Reshaping a nanobody against Pristionchus major sperm protein

The starting design is a 116-residue nanobody with no dependable predicted position on its target, the major sperm protein of the nematode Pristionchus. Nothing here is measured in a laboratory: structures and outcomes alike are computed.

Target sequence: MSVAADPATCDIPVAGGTSTHALINSCPKRVAFKVRTSNNKYYRIKPVFGFIESGHSSNLEVTRLPGGPDKADRLHVVYVEVSPDVKVAEKALQGSATKQFIVPLGGPGQPGSDPDLSAVTPV

Starting nanobody: EVKLVESGGGLVQPGGSLRLSCAASGSLSSFDVVGWYRQTPGKQRDLVADIFGDDYTDYGDSVKGRFTISRDNTKNTVYLQMNSLKPEDTAVYYCYGVDYRLKTYWGQGTQVTVSS

Residues are numbered consecutively along each chain, not by an antibody convention. Every replacement is in the binder, usually in one of its three binding loops, CDR1, CDR2 and CDR3. Each variant is built on and compared with the reference, the best design up to that point.

1. With histidine in place of Phe52 and tyrosine in place of Gly53, predicted affinity goes down. These CDR2 replacements make one ring more polar and add another where there was no side chain. Neither design has a reliable pose, so contacts cannot explain the decline.

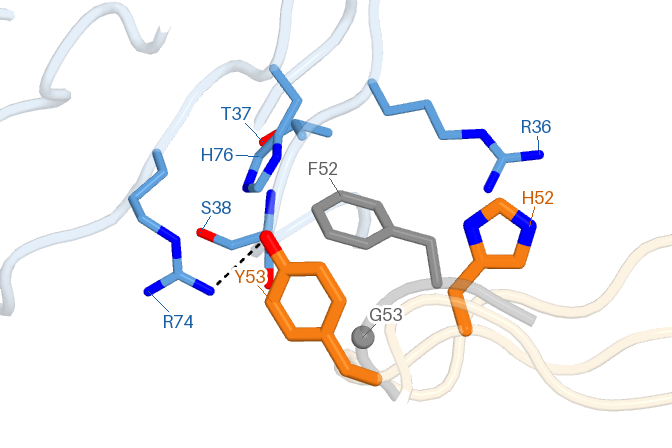
Histidine in place of Phe52 and tyrosine in place of Gly53 are shown with target Arg36, Ser38 and His76, with old side chains gray, new ones orange and target residues blue. Dashes in these pictures mark polar contacts in a single prediction; the text counts only contacts that most of the models share.

2. Given leucine in place of Phe52, serine in place of Asp58 and glutamine in place of Tyr100, the binder is predicted to underperform the reference. CDR2 loses a ring and a negative charge, and CDR3 loses a ring. The pose remains uncertain, and the three effects cannot be separated.

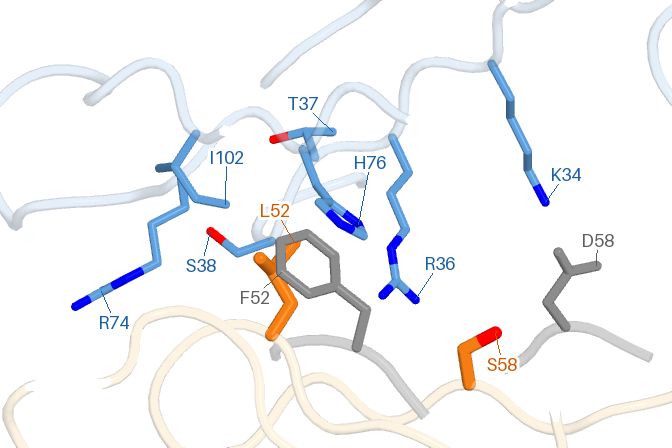
Leucine in place of Phe52 and serine in place of Asp58 are shown with target Lys34, Arg36 and His76.

3. According to the model, arginine in place of Gly53, asparagine in place of Tyr56 and phenylalanine in place of Tyr100 probably lower affinity. CDR2 gains a positive charge and gives up both a flexible glycine and an aromatic surface, while CDR3 loses a hydroxyl. No trustworthy contacts emerge.

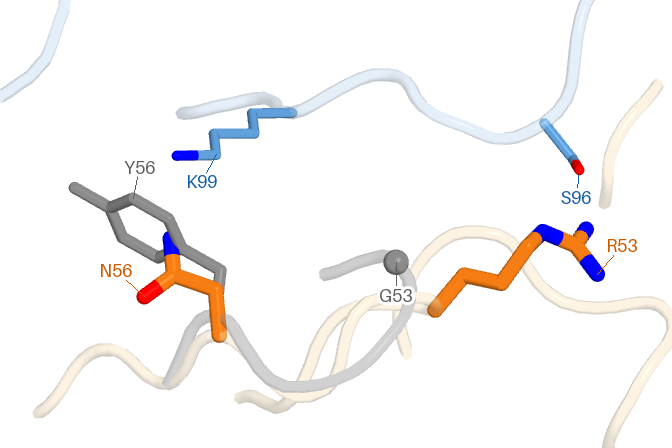
Asparagine in place of Tyr56 and arginine in place of Gly53 appear with target Ser96 and Lys99, the old binder laid onto the new pose.

4. Glutamate in place of Tyr56, phenylalanine in place of Tyr100 and lysine in place of Arg101 bring expected affinity down. The two CDR3 replacements are conservative, whereas the CDR2 one trades a ring for an acid. The binder still has no settled position from which to read a cause.

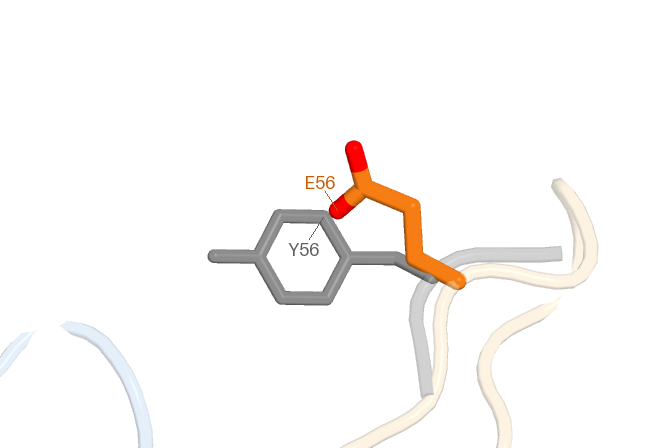
Glutamate in place of Tyr56 is shown with the old binder laid onto the new pose and no target residue near enough to draw.

5. A variant with tryptophan in place of Val33 and glutamine in place of Tyr56 falls behind the reference in the prediction. It adds considerable bulk to CDR1 and a flexible amide to CDR2, but neither can be assigned a partner on the target.

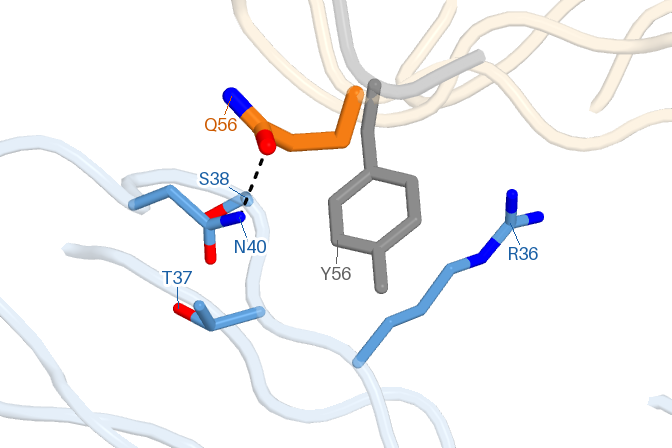
Glutamine in place of Tyr56 is shown with target Arg36, Thr37, Ser38 and Asn40.

6. In the model, leucine in place of Val98 probably weakens binding. The CDR3 side chain stays hydrophobic and grows by one carbon. This single replacement is unfavorable in the starting sequence, for reasons the uncertain pose does not reveal.

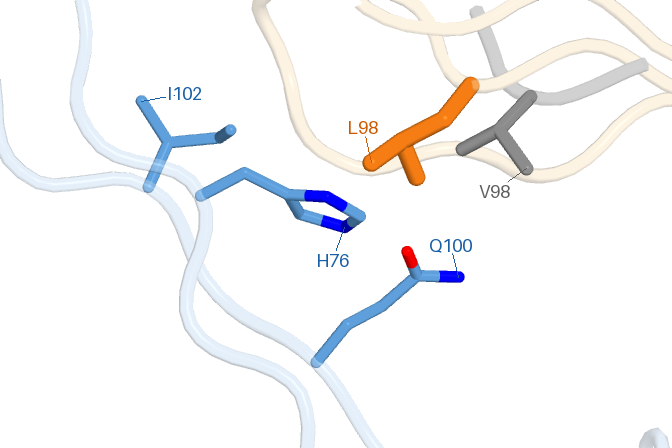
Leucine in place of Val98 is shown with target His76, Gln100 and Ile102.

7. With arginine in place of Tyr56, computed affinity drops. A long, positively charged side chain at this CDR2 position leaves the binder without a definite site, so no particular repulsion or lost contact can be blamed.

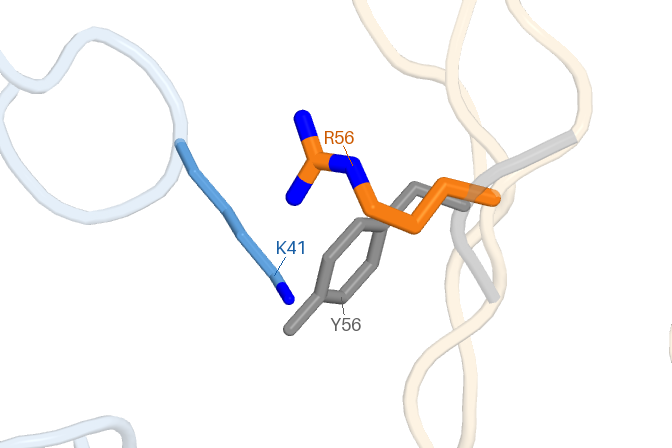
Arginine in place of Tyr56 appears with target Lys41, the old binder laid onto the new pose.

8. Carrying tyrosine in place of Asp32 and tryptophan in place of Asp50, the binder is expected to do worse than the reference. Two acids, in CDR1 and CDR2, become large aromatics without securing a pose. The starting design remains the reference.

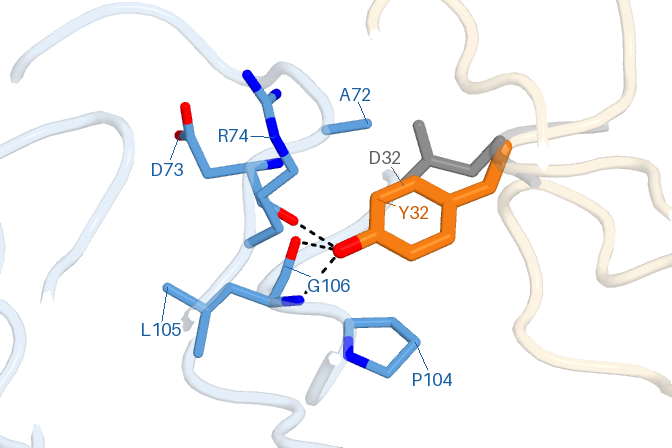
Tyrosine in place of Asp32 appears with target Asp73, Arg74 and Pro104, the old binder laid onto the new pose.

9. By the model's estimate, leucine in place of Phe52 probably raises affinity. The binder now has a credible pose, with Leu52 resting against target Arg36, Thr37, Ser38 and His76. A compact, branched side chain may fit among these residues better than a rigid ring. The same leucine was present in variant 2, which suggests that its companions there masked the benefit. This variant becomes the reference.

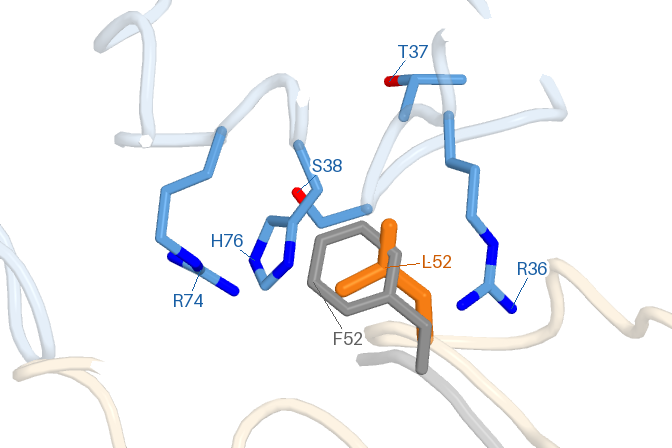
Leucine in place of Phe52 is shown with target Arg36, Thr37, Ser38 and His76.

10. Tyrosine in place of Val33 and arginine in place of Tyr100 send predicted affinity sharply down. In the reference, Val33 only grazes target Arg36 and His76, and Tyr100 lies against target Arg74. The variant loses its defined pose. In this arrangement, the new ring may lack room, or the new arginine may be repelled by target Arg74.

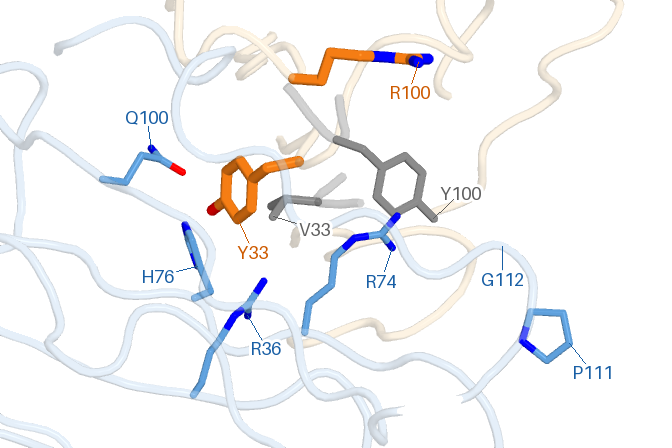
Tyrosine in place of Val33 and arginine in place of Tyr100 are shown with target Arg36, Arg74 and His76.

11. With leucine in place of Val98, threonine in place of Asp99 and asparagine in place of Leu102, the binder is predicted to outperform the reference by a wide margin. Val98 merely brushed target Gln100, whereas Leu98 lies along the strand formed by target Gln100, Phe101 and Ile102. Asn102 gives up leucine's contact with target Gln100, keeps the other two and hydrogen bonds to the backbone of target Ile102. Thr99 reaches target Pro115, where the aspartate had no steady partner.

The pose shifts, moving binder Asp32 from target His76 to target Ile102 and seating binder Val33 against His76. Fuller packing and a backbone hydrogen bond plausibly anchor CDR3 to the strand, although no replacement earns the credit alone, and Leu98 by itself was unfavorable in variant 6. All three are carried forward.

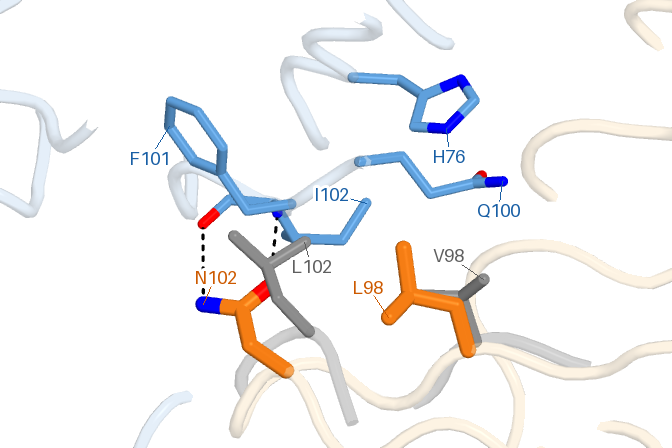
Asparagine in place of Leu102 and leucine in place of Val98 appear with target Gln100, Phe101 and Ile102, the old binder laid onto the new pose.

12. The model indicates that alanine in place of Tyr100 and leucine in place of Asn102 probably weaken binding greatly. Tyr100 had come to rest on target Pro108, Gly109 and Asp114, while alanine makes only glancing contact with target Arg74 and Ile102. Leu102 still covers the strand, but its side chain cannot hydrogen bond, and the bond to the target backbone disappears. Binder Asp32 returns to target His76 as the pose shifts, suggesting that the asparagine, the tyrosine or both held the newer arrangement.

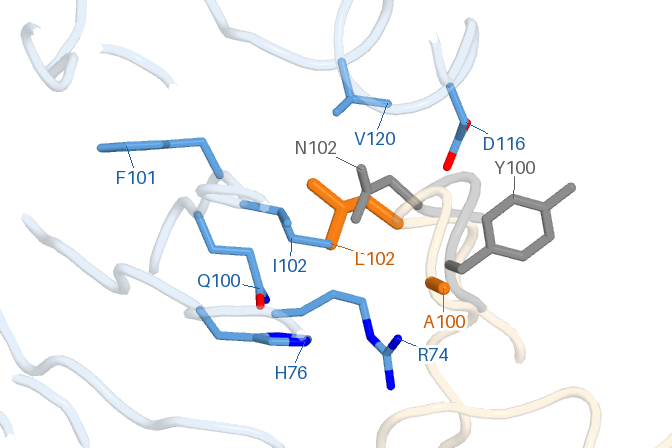
Alanine in place of Tyr100 and leucine in place of Asn102 appear with target Arg74, Phe101 and Ile102, the old binder laid onto the new pose.

13. With valine in place of Asp32, phenylalanine in place of Asp58 and valine in place of Thr99, expected affinity falls steeply. In the reference, Asp32 forms a salt bridge with target Arg74, Asp58 forms one with target Lys34, and Thr99 touches target Pro115. The variant has no reliable pose. Removing two acids that face positive charges is the likeliest cause, though the third replacement may contribute.

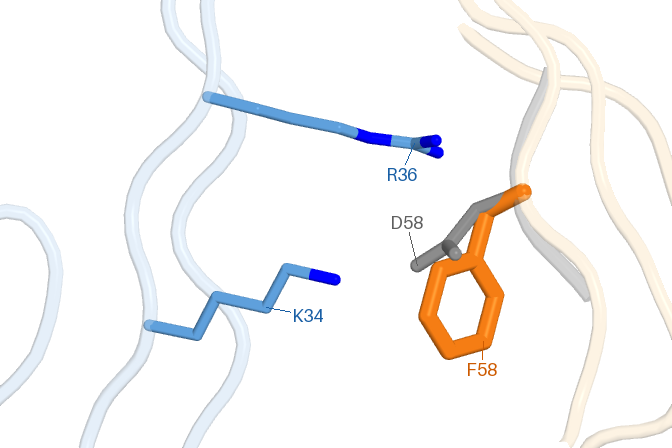
Phenylalanine in place of Asp58 appears with target Lys34 and Arg36, the variant laid onto the earlier design's pose.

14. Given isoleucine in place of Leu52, serine in place of Tyr96 and glutamate in place of Tyr100, the binder trails the reference in the prediction. Ile52 keeps leucine's contacts and adds target Arg74, with which Glu100 forms a salt bridge instead of tyrosine's packing. Ser96, however, loses the packing and hydrogen bond that Tyr96 made with target Gln100. As the pose shifts, framework Tyr37 and Asp46 lose hydrogen bonds to target Gln100 and Ser96, respectively. The new salt bridge apparently cannot offset these losses.

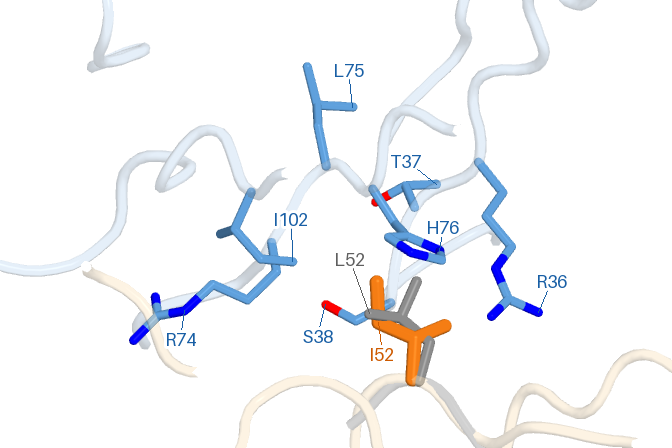
Isoleucine in place of Leu52 is shown with target Arg36, Ser38, Arg74 and His76.

15. According to the model, arginine in place of Ser30, serine in place of Thr57 and histidine in place of Tyr100 probably leave affinity about the same. Arg30 loses serine's contact with target Pro115, position 57 still skims target Arg36, and His100 moves from tyrosine's partners to target Leu117. Binder Val2 and Thr99 also leave Pro115, while binder Tyr56 gains a hydrogen bond to target Asn40. Either the changes balance or the Pro115 contacts matter little. The reference stands.

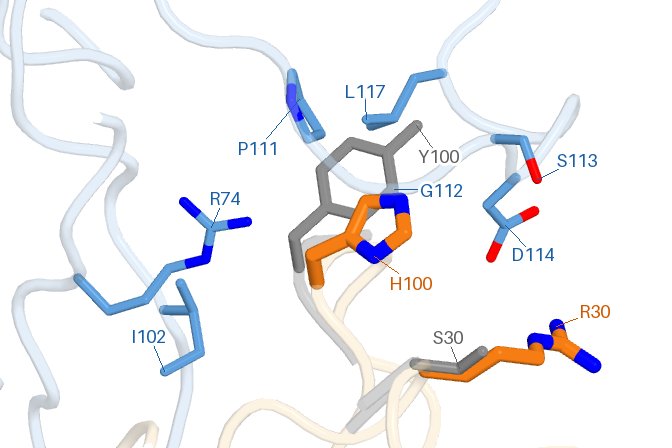
Histidine in place of Tyr100 and arginine in place of Ser30 are shown with target Arg74, Asp114 and Leu117.

16. Leucine in place of Tyr56 and methionine in place of Thr57 leave computed affinity essentially flat. Tyr56 lay against target Arg36 and Thr37. Leu56 keeps only Arg36 but adds a backbone hydrogen bond to it, and Met57 is as marginal a contact as threonine was. An aromatic ring therefore seems dispensable at position 56. Neither replacement is kept.

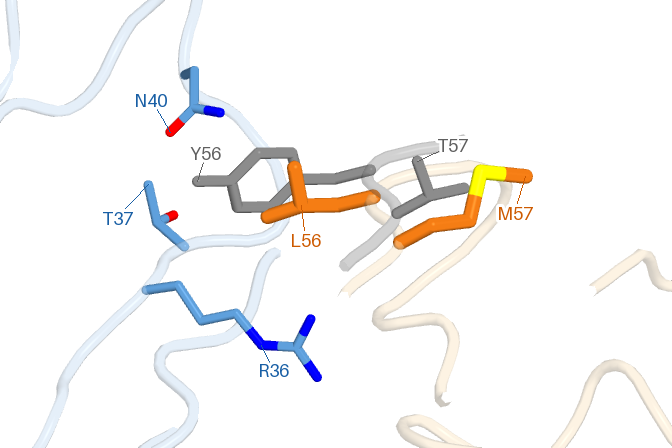
Leucine in place of Tyr56 and methionine in place of Thr57 are shown with target Arg36, Thr37 and Asn40.

17. With tyrosine in place of Val33 and arginine in place of Tyr100, the binder is predicted to outperform the reference. Tyr33 retains valine's contact with target His76 and extends to target Gln100. Arg100 leaves target Pro108, Gly109 and Asp114 to lie on target Pro104 and hydrogen bond to the backbone of target Asp73 and Gly106. Those bonds may compensate for the like charge of nearby target Arg74. The pose shifts, and binder Leu52 also reaches Arg74.

This same pair fared far worse in variant 10. The backgrounds differ only by Leu98, Thr99 and Asn102, which presumably position the binder to accommodate it. The variant becomes the reference.

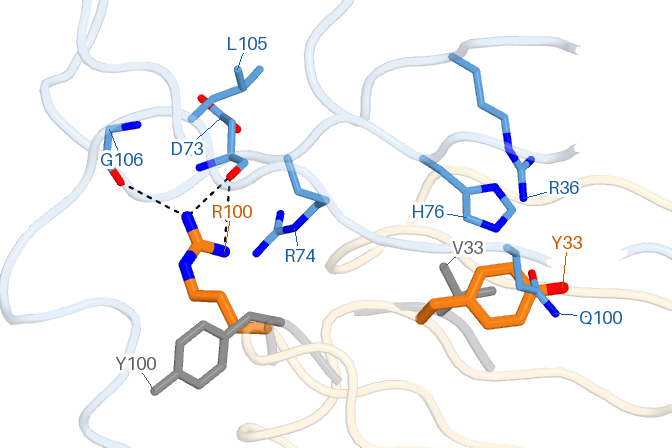
Arginine in place of Tyr100 and tyrosine in place of Val33 are shown with target Asp73, Arg74, His76, Gln100 and Gly106.

18. In the model, alanine in place of Ser27, serine in place of Arg100 and tryptophan in place of Asn102 probably reduce affinity severely. Ser27 had no steady contact, but Arg100 and Asn102 both hydrogen bonded to the target's backbone. Serine is probably too short to stand in for arginine, and tryptophan may be too bulky beside the strand. No dependable pose survives.

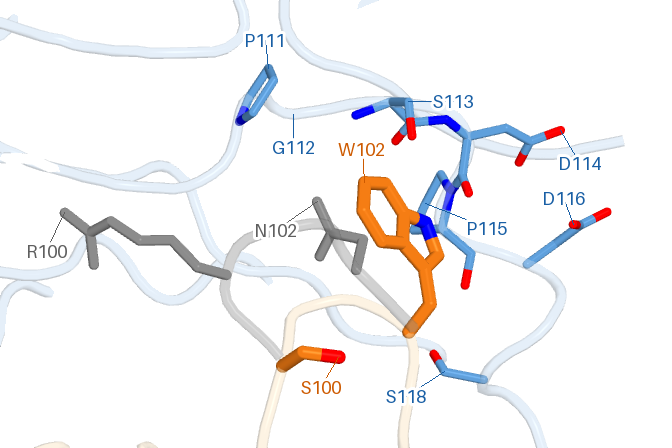
Tryptophan in place of Asn102 and serine in place of Arg100 are shown with target Asp114, Pro115 and Asp116.

19. With leucine in place of Phe31, glutamate in place of Asp54 and glutamine in place of Tyr56, predicted affinity goes up. Positions 31 and 54 have no steady target contact before or after. Tyr56 rested on target Arg36 and Ser38, whereas Gln56 keeps Ser38, makes a backbone hydrogen bond to Arg36 and hydrogen bonds to target Asn40. Binder Asp58 also regains its salt bridge with target Lys34. An amide plausibly suits this polar patch, but its contribution is not isolated, and similar bonds brought no net gain in variants 15 and 16. All three replacements are kept.

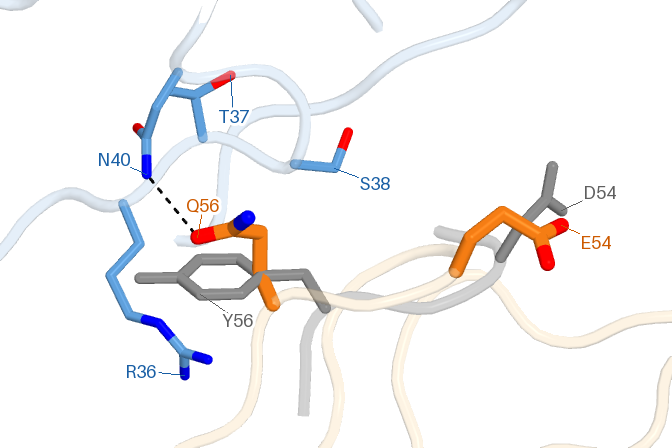
Glutamine in place of Tyr56 and glutamate in place of Asp54 are shown with target Arg36, Ser38 and Asn40.

Variant 19 is the best design overall, predicted to be far better than the start and to have a well-defined interface. It carries Leu31, Tyr33, Leu52, Glu54, Gln56, Leu98, Thr99, Arg100 and Asn102.

Final nanobody: EVKLVESGGGLVQPGGSLRLSCAASGSLSSLDYVGWYRQTPGKQRDLVADILGEDQTDYGDSVKGRFTISRDNTKNTVYLQMNSLKPEDTAVYYCYGLTRRNKTYWGQGTQVTVSS

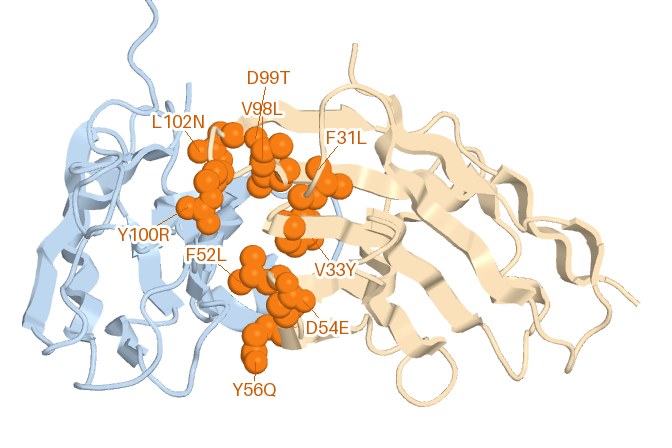
The whole final complex is shown with the target pale blue, the binder pale orange and side chains that differ from the start as orange spheres.

On this target, the predictions favor a binder that grips the strand at target Gln100 to Ile102. Leucine at binder position 98 supplies packing, asparagine at 102 bonds to the backbone, and tyrosines at 33, 37 and 96 surround target Gln100. With Leu98, Thr99 and Asn102 present, arginine at 100 can reach the backbone of target Asp73. Framework Gln44 and Asp46 extend the interface to target Ser96.

They also favor acids opposite the target's positive charges: binder Asp32, Asp50 and Asp58 pair with target Arg74, Arg36 and Lys34, respectively. Leucine at binder position 52, the only replacement to help on its own, suits the patch around target Arg36 and His76, with glutamine at 56 bonding to target Asn40 alongside.

The predictions argue against phenylalanine at 52 and, on the evidence of combined replacements, against hydrophobic residues in place of those acids, small side chains at 96 or 100, and leucine or tryptophan at 102. Added bulk at 33 and positive charge at 100 are favored only as a pair, once CDR3 is anchored to the strand.